User: What is the target, and where does the binder sit?

Model: It is the protein component of bacterial ribonuclease P, the enzyme that trims the 5′ end of precursor tRNAs. The binder, a nanobody, covers a helix end bearing the target's Y17, K18 and H19, the strand surface around Q21, S22, V29 and L31, and a loop carrying R85. All structures and binding effects here come from computer modelling, not measurement.

User: The target sequence is: MKSIYRLKKNYQYNYVYKHSQSVADNYFVLLYTKSNVKQTKFGFSVSKKFGHAVQRNRIRRQMKAAVSGLIDEVKCGYNAIFIPRKSEPYDYATIVDSFRKLLARAEMLQ

The starting nanobody is: EVQLVESGGGLVQAGGSLRLSCVASGIGANIIHMAWYRQPPGNERDWVATINPRNTNYADSVKGRFTVSRDNAKNTLYLQMNSLEPEDTATYYCWDILRDIWGQGTLVTVSS

Computed backbone of the complex, before any changes:
């Protein structure tokens, strides 16, 4: 995923946690807020409760790939964070479907 | 390490009111994104309300009768329930959205 689309700093994550709205399904939580940024930026928050480092790194890579595949459908001007809920392995098609539906509910799709 | 404990449930007649509490305890127990759900007897959990830093949202079935609020100093989430109906009978749960943890539930029974 291109760096211009990524939330990187802890203060960016903390801002979203404290100023955002949320939507959720059985698989993910999406936090989102309007911002002055030109490109929408995405963060990924995977707790240690999710699993071991290998599982956490795998879901992180899958989430980044899913956002990269959807980025052209996403409106500009948001900061957002995806948080996985299930500790079991995810099917990639399930991730993409969930992300698209959550983004639609957040009114973040073009 | 964060725990949620609901309280304030009980038996109330139709038209009555109850106030539920959900106390978050433990290190870093700050409540930011929270929700109320309810589980009617023999049914699945239904969404009731969500509170986040920007707004509060309600299910249509409770809009105008229920109000969510919070006291950040006490790490406590509230659900004020007015004009209760027998259909509001359920176990009520609070959910910490960011931590994905639930409380144990508190039973509300509304008699006709």

Numbering runs sequentially along each chain, with no antibody scheme. Each step makes substitutions in the incumbent, the best binder so far. What does R54S do?

Model: R54, in CDR2, lies against the target's H19, S20 and Q21 and hydrogen-bonds to T33. With serine, predicted binding is weaker, and the complex cannot be placed reliably. Serine is probably too short to span that patch.

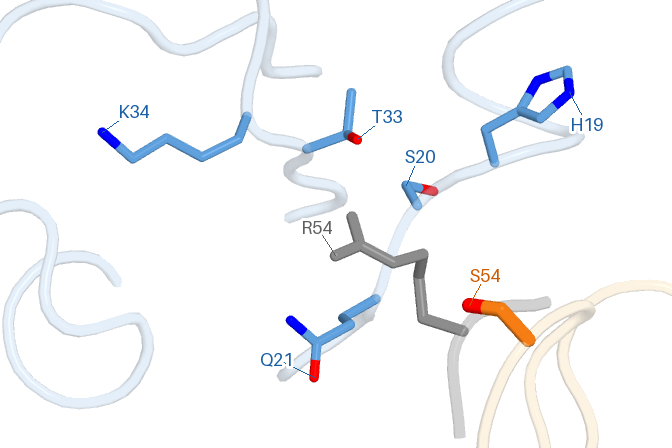
R54S overlaid on the earlier pose near H19, S20, Q21 and T33, with the old side chain gray, the new one orange and target residues blue. These views use one predicted model apiece and draw its polar contacts as dashes; only those that persist from model to model count as bonds in the text.

User: And P53I, next door?

Model: P53 rests against the target's K18 and H19. Isoleucine is strongly disfavored by the calculation, and no dependable pose emerges. Proline's ring restricts the backbone, so it may hold CDR2 in a shape that fits the helix end.

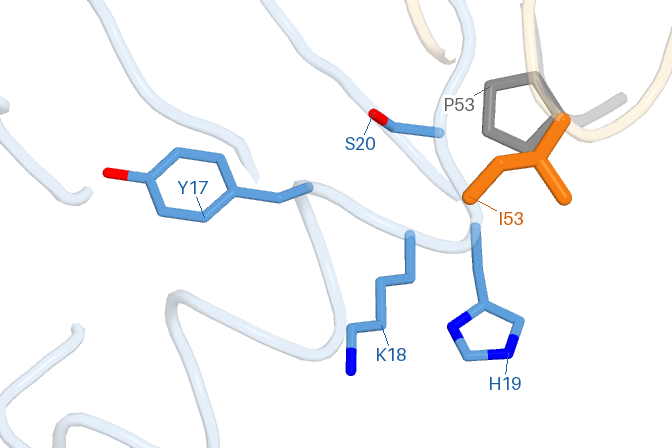
P53I overlaid on the earlier pose, beside the target's K18 and H19.

User: What about P53T+L98Y?

Model: Alongside P53, this replaces the CDR3 leucine touching the target's Y17 and L31. The pair is predicted to bind much more weakly, with an uncertain pose. Losing proline again could suffice, though tyrosine's share is unknown.

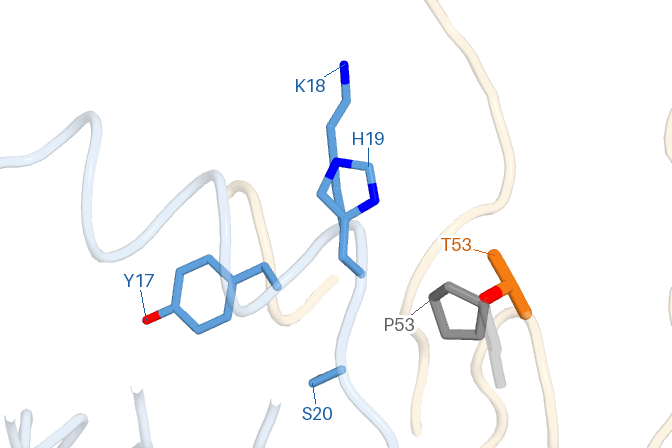
P53T with the target's Y17, K18, H19 and S20.

User: How does R54V+I97V fare?

Model: R54 spans the target's H19 to Q21, and I97 in CDR3 contacts its V29. The modelled interaction gets far weaker, leaving no trustworthy geometry. Both side chains shrink and may lose reach, but their effects cannot be separated.

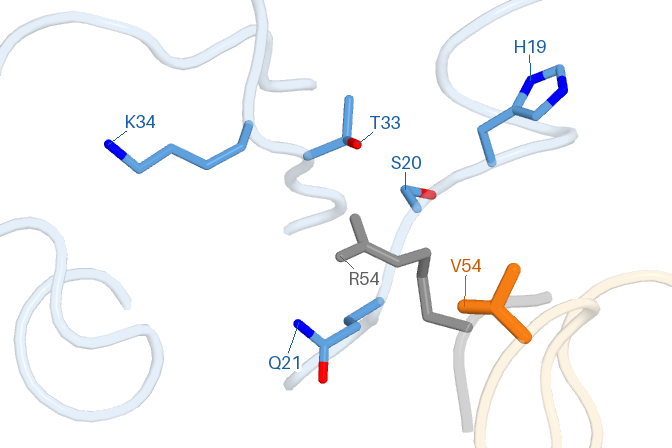
R54V overlaid on the earlier pose, near the target's H19, S20, Q21 and T33.

User: What happens with T56P+D100H?

Model: T56 in CDR2 has no consistent target contact, while D100 in CDR3 forms a salt bridge with the target's R85. Predicted binding is stronger, and this becomes the incumbent.

The pose shifts. H100 lies against the target's K49, F50 and R85 and hydrogen-bonds to R85's backbone. The binder's Y37 picks up the target's R85 and D25 backbone, while the binder's H33 trades S20 for closer contact with Y17. P56 stays clear of the target. Histidine's broader contact may outweigh the salt bridge, or proline may stiffen CDR2; neither is tested alone.

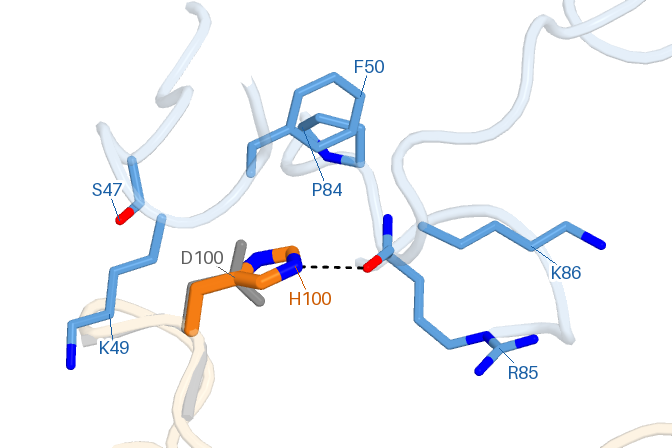
D100H near the target's K49, F50 and R85, with the old binder overlaid on the new pose.

User: From there, what does H33K+H100Q do?

Model: H33 in CDR1 touches the target's Y17 and L31 and hydrogen-bonds to Y17's backbone; H100 has the contacts just described. Together these substitutions are predicted to impair binding sharply. K33 bonds to the target's S20 backbone instead, and Q100 moves to S47 and I83, giving up K49, F50 and R85. Flexible chains may fill these spots less well than rings, though either could be responsible.

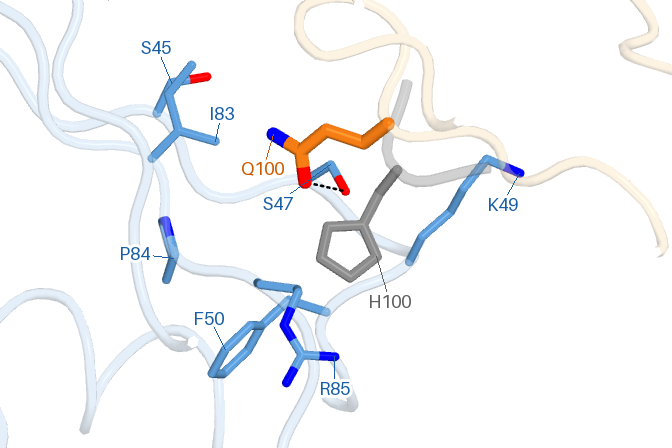
H100Q amid the target's S47, K49, F50, I83 and R85.

User: And T50E?

Model: T50 in CDR2 hydrogen-bonds to the target's S22. With glutamate, predicted binding is much weaker. E50 keeps a bond to S22 and adds one to the target's V23 backbone, so the contacts do not explain the result. Burying a charge without a positive partner is one possible cost.

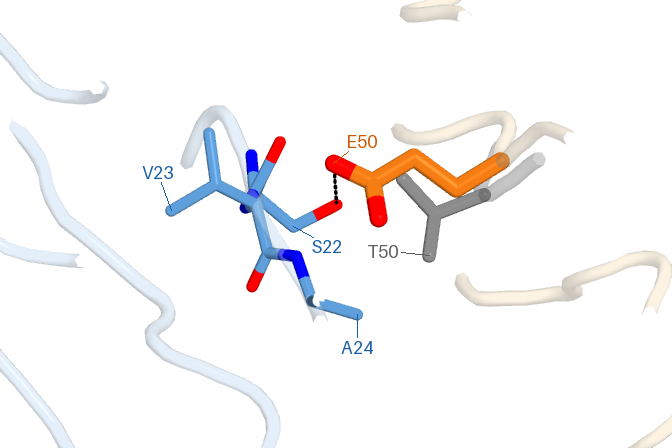
T50E beside the target's S22, V23 and A24.

User: What does the calculation make of I97R?

Model: I97 now sits against the target's V29 and I83. Arginine is heavily disfavored, and the binder's placement becomes uncertain. A long, charged side chain probably suits this nonpolar patch poorly.

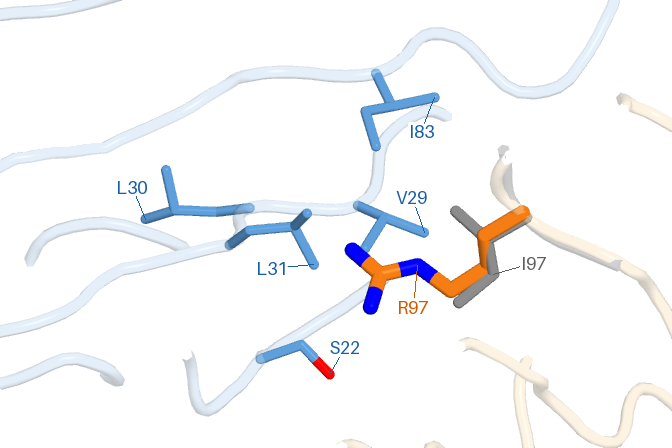
I97R overlaid on the earlier pose, near the target's V29, L31 and I83.

User: How about R99W?

Model: R99 in CDR3 only grazes the target's S47 and K49. The tryptophan variant is predicted to bind far more weakly and has no reliable pose. Such light contacts hardly account for that; a bulky ring might distort the loop.

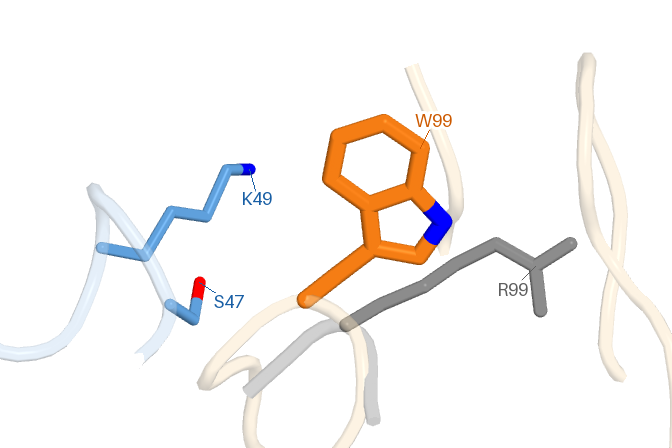
R99W overlaid on the earlier pose, by the target's S47 and K49.

User: What about I97L+I101L?

Model: I97 contacts the target's V29 and I83, and I101 touches its K49. The modelled interaction gets much weaker. L97 keeps V29 but loses I83, and L101 has no lasting contact. Leucine is as large as isoleucine but branches farther out, so shape seems to matter at one or both positions.

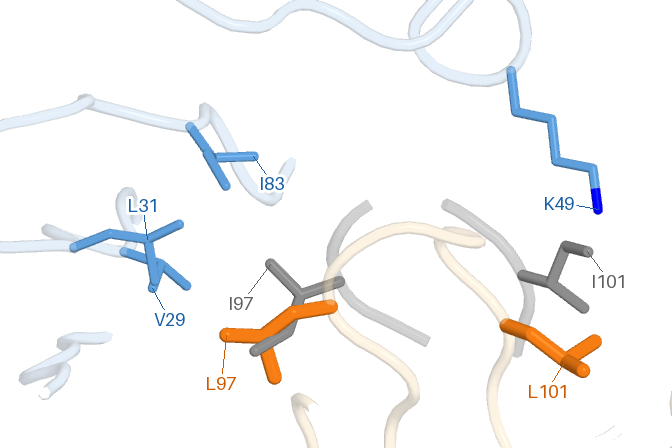
I97L+I101L with the target's V29, L31, K49 and I83.

User: And I32R?

Model: I32 in CDR1 makes no regular contact with the target. Arginine is favored by the calculation and joins the incumbent. It merely brushes the target's Y17, which explains little. Perhaps a polar residue suits this interface edge better than a hydrophobic one.

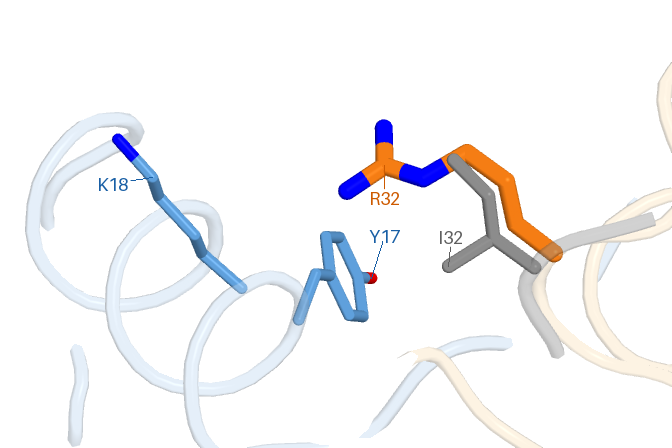
I32R near the target's Y17 and K18.

User: What does R99T do?

Model: In this incumbent, R99 hydrogen-bonds through its backbone to the target's S47. Threonine is predicted to impair binding. The bond survives, so the contacts offer no explanation; a short, branched side chain may change the loop's preferred shape.

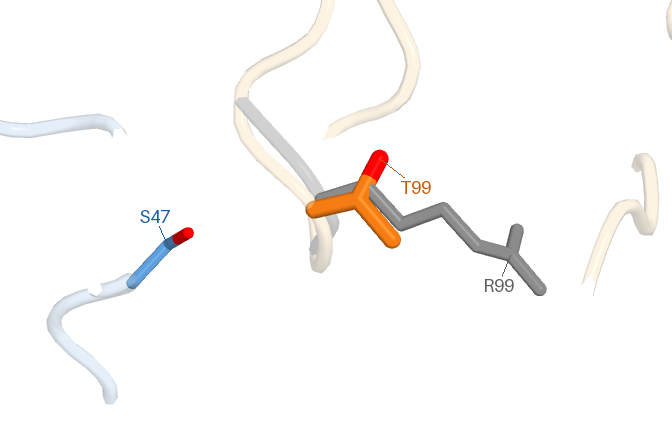
R99T beside the target's S47.

User: And R99K?

Model: It replaces the same arginine, with its backbone bond to the target's S47. This variant is predicted to bind more tightly and becomes the incumbent. K99 only skims the target's S47 and K49. Elsewhere, the binder's W47 gains V23, its N57 bonds to Q21, and its H100 exchanges F50 for S47. Lysine keeps the charge and flexibility that tryptophan and threonine lack, and its slimmer tip may let the interface settle.

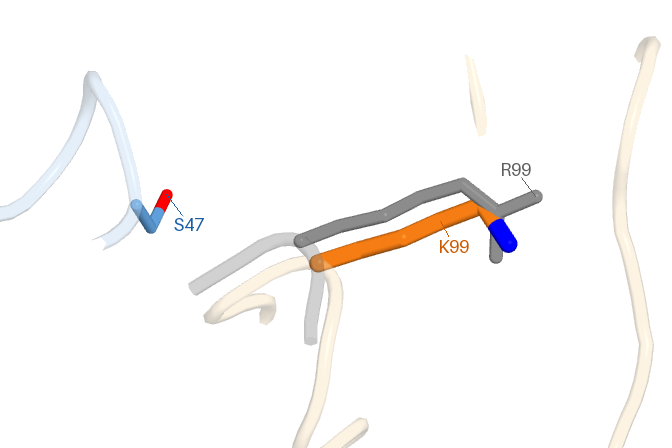
R99K beside the target's S47.

User: How does N52H+N55D fare?

Model: N52 in CDR2 touches the target's Q21 and hydrogen-bonds to both the side chain and backbone of S22. N55 is only lightly in contact with Q21. Predicted binding is far weaker, without a credible pose. Histidine may disrupt those bonds, but the aspartate could also contribute.

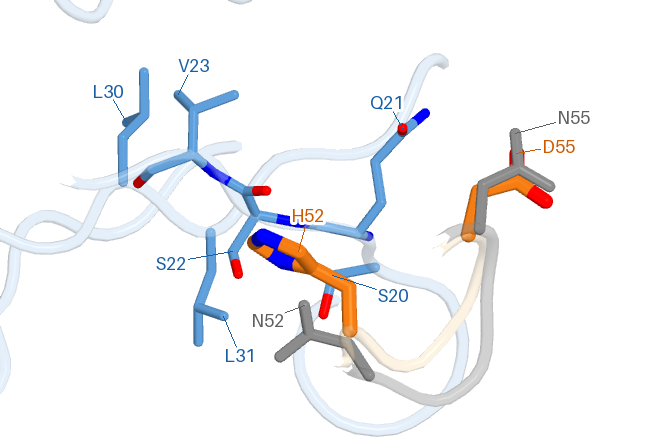
N52H+N55D overlaid on the earlier pose, near the target's Q21 and S22.

User: What about T50P?

Model: T50 now bonds to both the backbone and side chain of the target's S22. Proline is strongly disfavored, and the pose is unresolved. It has neither a hydroxyl nor a backbone NH, and may distort the binder's strand. Together with the glutamate result, this suggests a need for a small, neutral hydrogen-bonding residue.

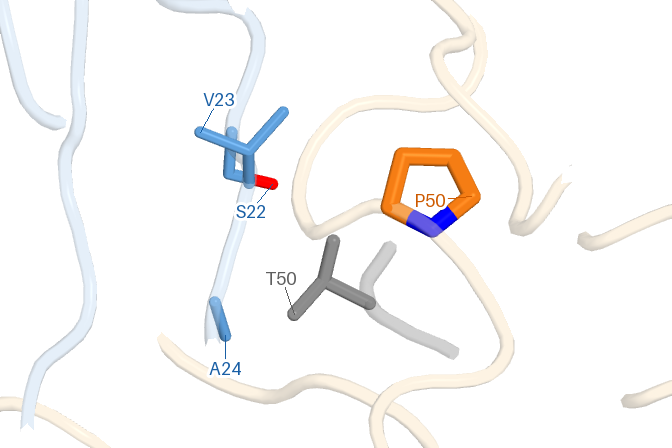
T50P with the target's S22, V23 and A24.

User: And I97D?

Model: I97 still covers the target's V29 and I83. With aspartate, the modelled interaction gets far weaker. D97 leaves both for a salt bridge with the target's R85. The binder's Y37 loses D25 and R85, and its E44 loses a salt bridge with K86. The new charge pair apparently cannot repay those losses, and neither charge suits position 97.

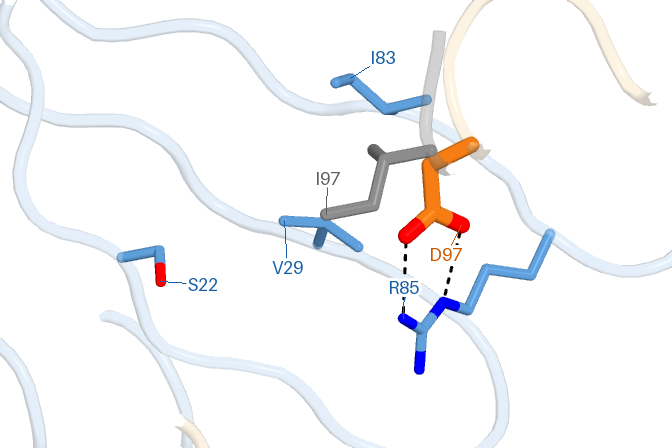
I97D among the target's V29, I83 and R85.

User: What happens with H33L+K99Y?

Model: H33 lies against the target's Y17 and bonds to its backbone, while K99 skims S47 and K49. The combination is predicted to bind much more weakly. L33 touches the target's Y17 and L31 but cannot make histidine's hydrogen bond. Y99 makes a backbone bond to S47, and the binder's T50 loses its bonds to S22. Either substitution could be responsible, although tyrosine echoes the earlier tryptophan result.

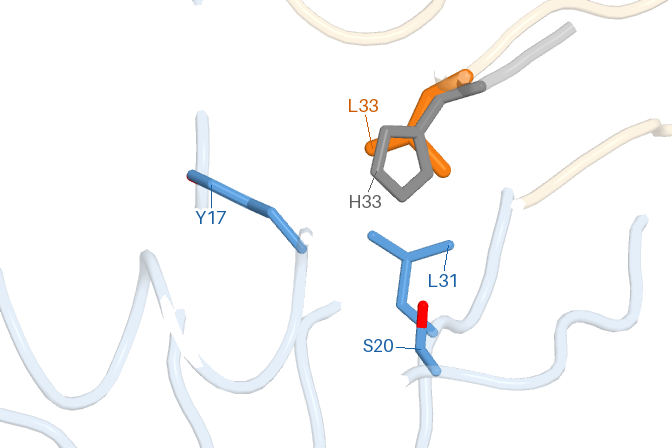
H33L near the target's Y17, S20 and L31.

User: Which design comes out best overall?

Model: The incumbent carrying I32R+T56P+R99K+D100H. Its predicted binding is much stronger than the starting nanobody's, and its interface is modelled with confidence.

Its sequence is: EVQLVESGGGLVQAGGSLRLSCVASGIGANIRHMAWYRQPPGNERDWVATINPRNPNYADSVKGRFTVSRDNAKNTLYLQMNSLEPEDTATYYCWDILKHIWGQGTLVTVSS

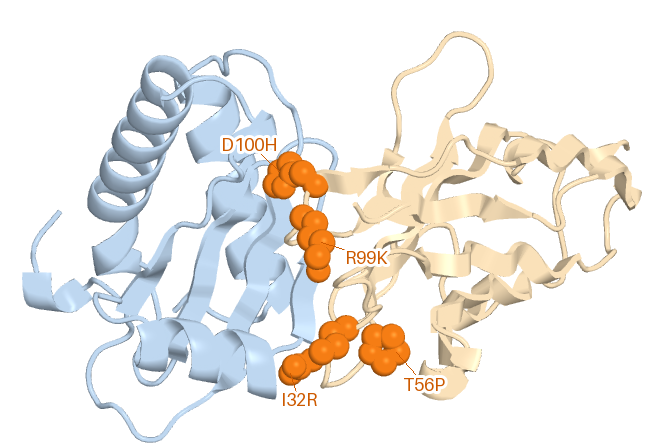
The final complex, with the target pale blue, the binder pale orange and side chains that differ from the start as orange spheres.

User: So what does this target want from a binder?

Model: The predictions favor a CDR2 fitted to the target's K18 to S22: small, neutral hydrogen bonders at binder positions 50 and 52, proline at 53 and a long arginine at 54. They favor isoleucine at 97 against the target's V29 and I83, and retain H33 and L98 against Y17 and H100 beside S47 and K49. The support for 33, 52, 98 and 100, like that for proline at 56, comes only from paired substitutions.

At the margins, arginine at 32 and lysine at 99 are favored despite little direct contact. The binder's framework also contributes, though untested: Y37 and W102 meet the target's R85, E44 pairs with K86, and W47 covers V23 to D25.

The predictions argue against charge at 97, glutamate or proline at 50, replacing P53, shortening R54, and aromatic or short branched residues at 99. An added hydrogen bond or salt bridge is not enough to improve predicted binding when the surrounding fit suffers.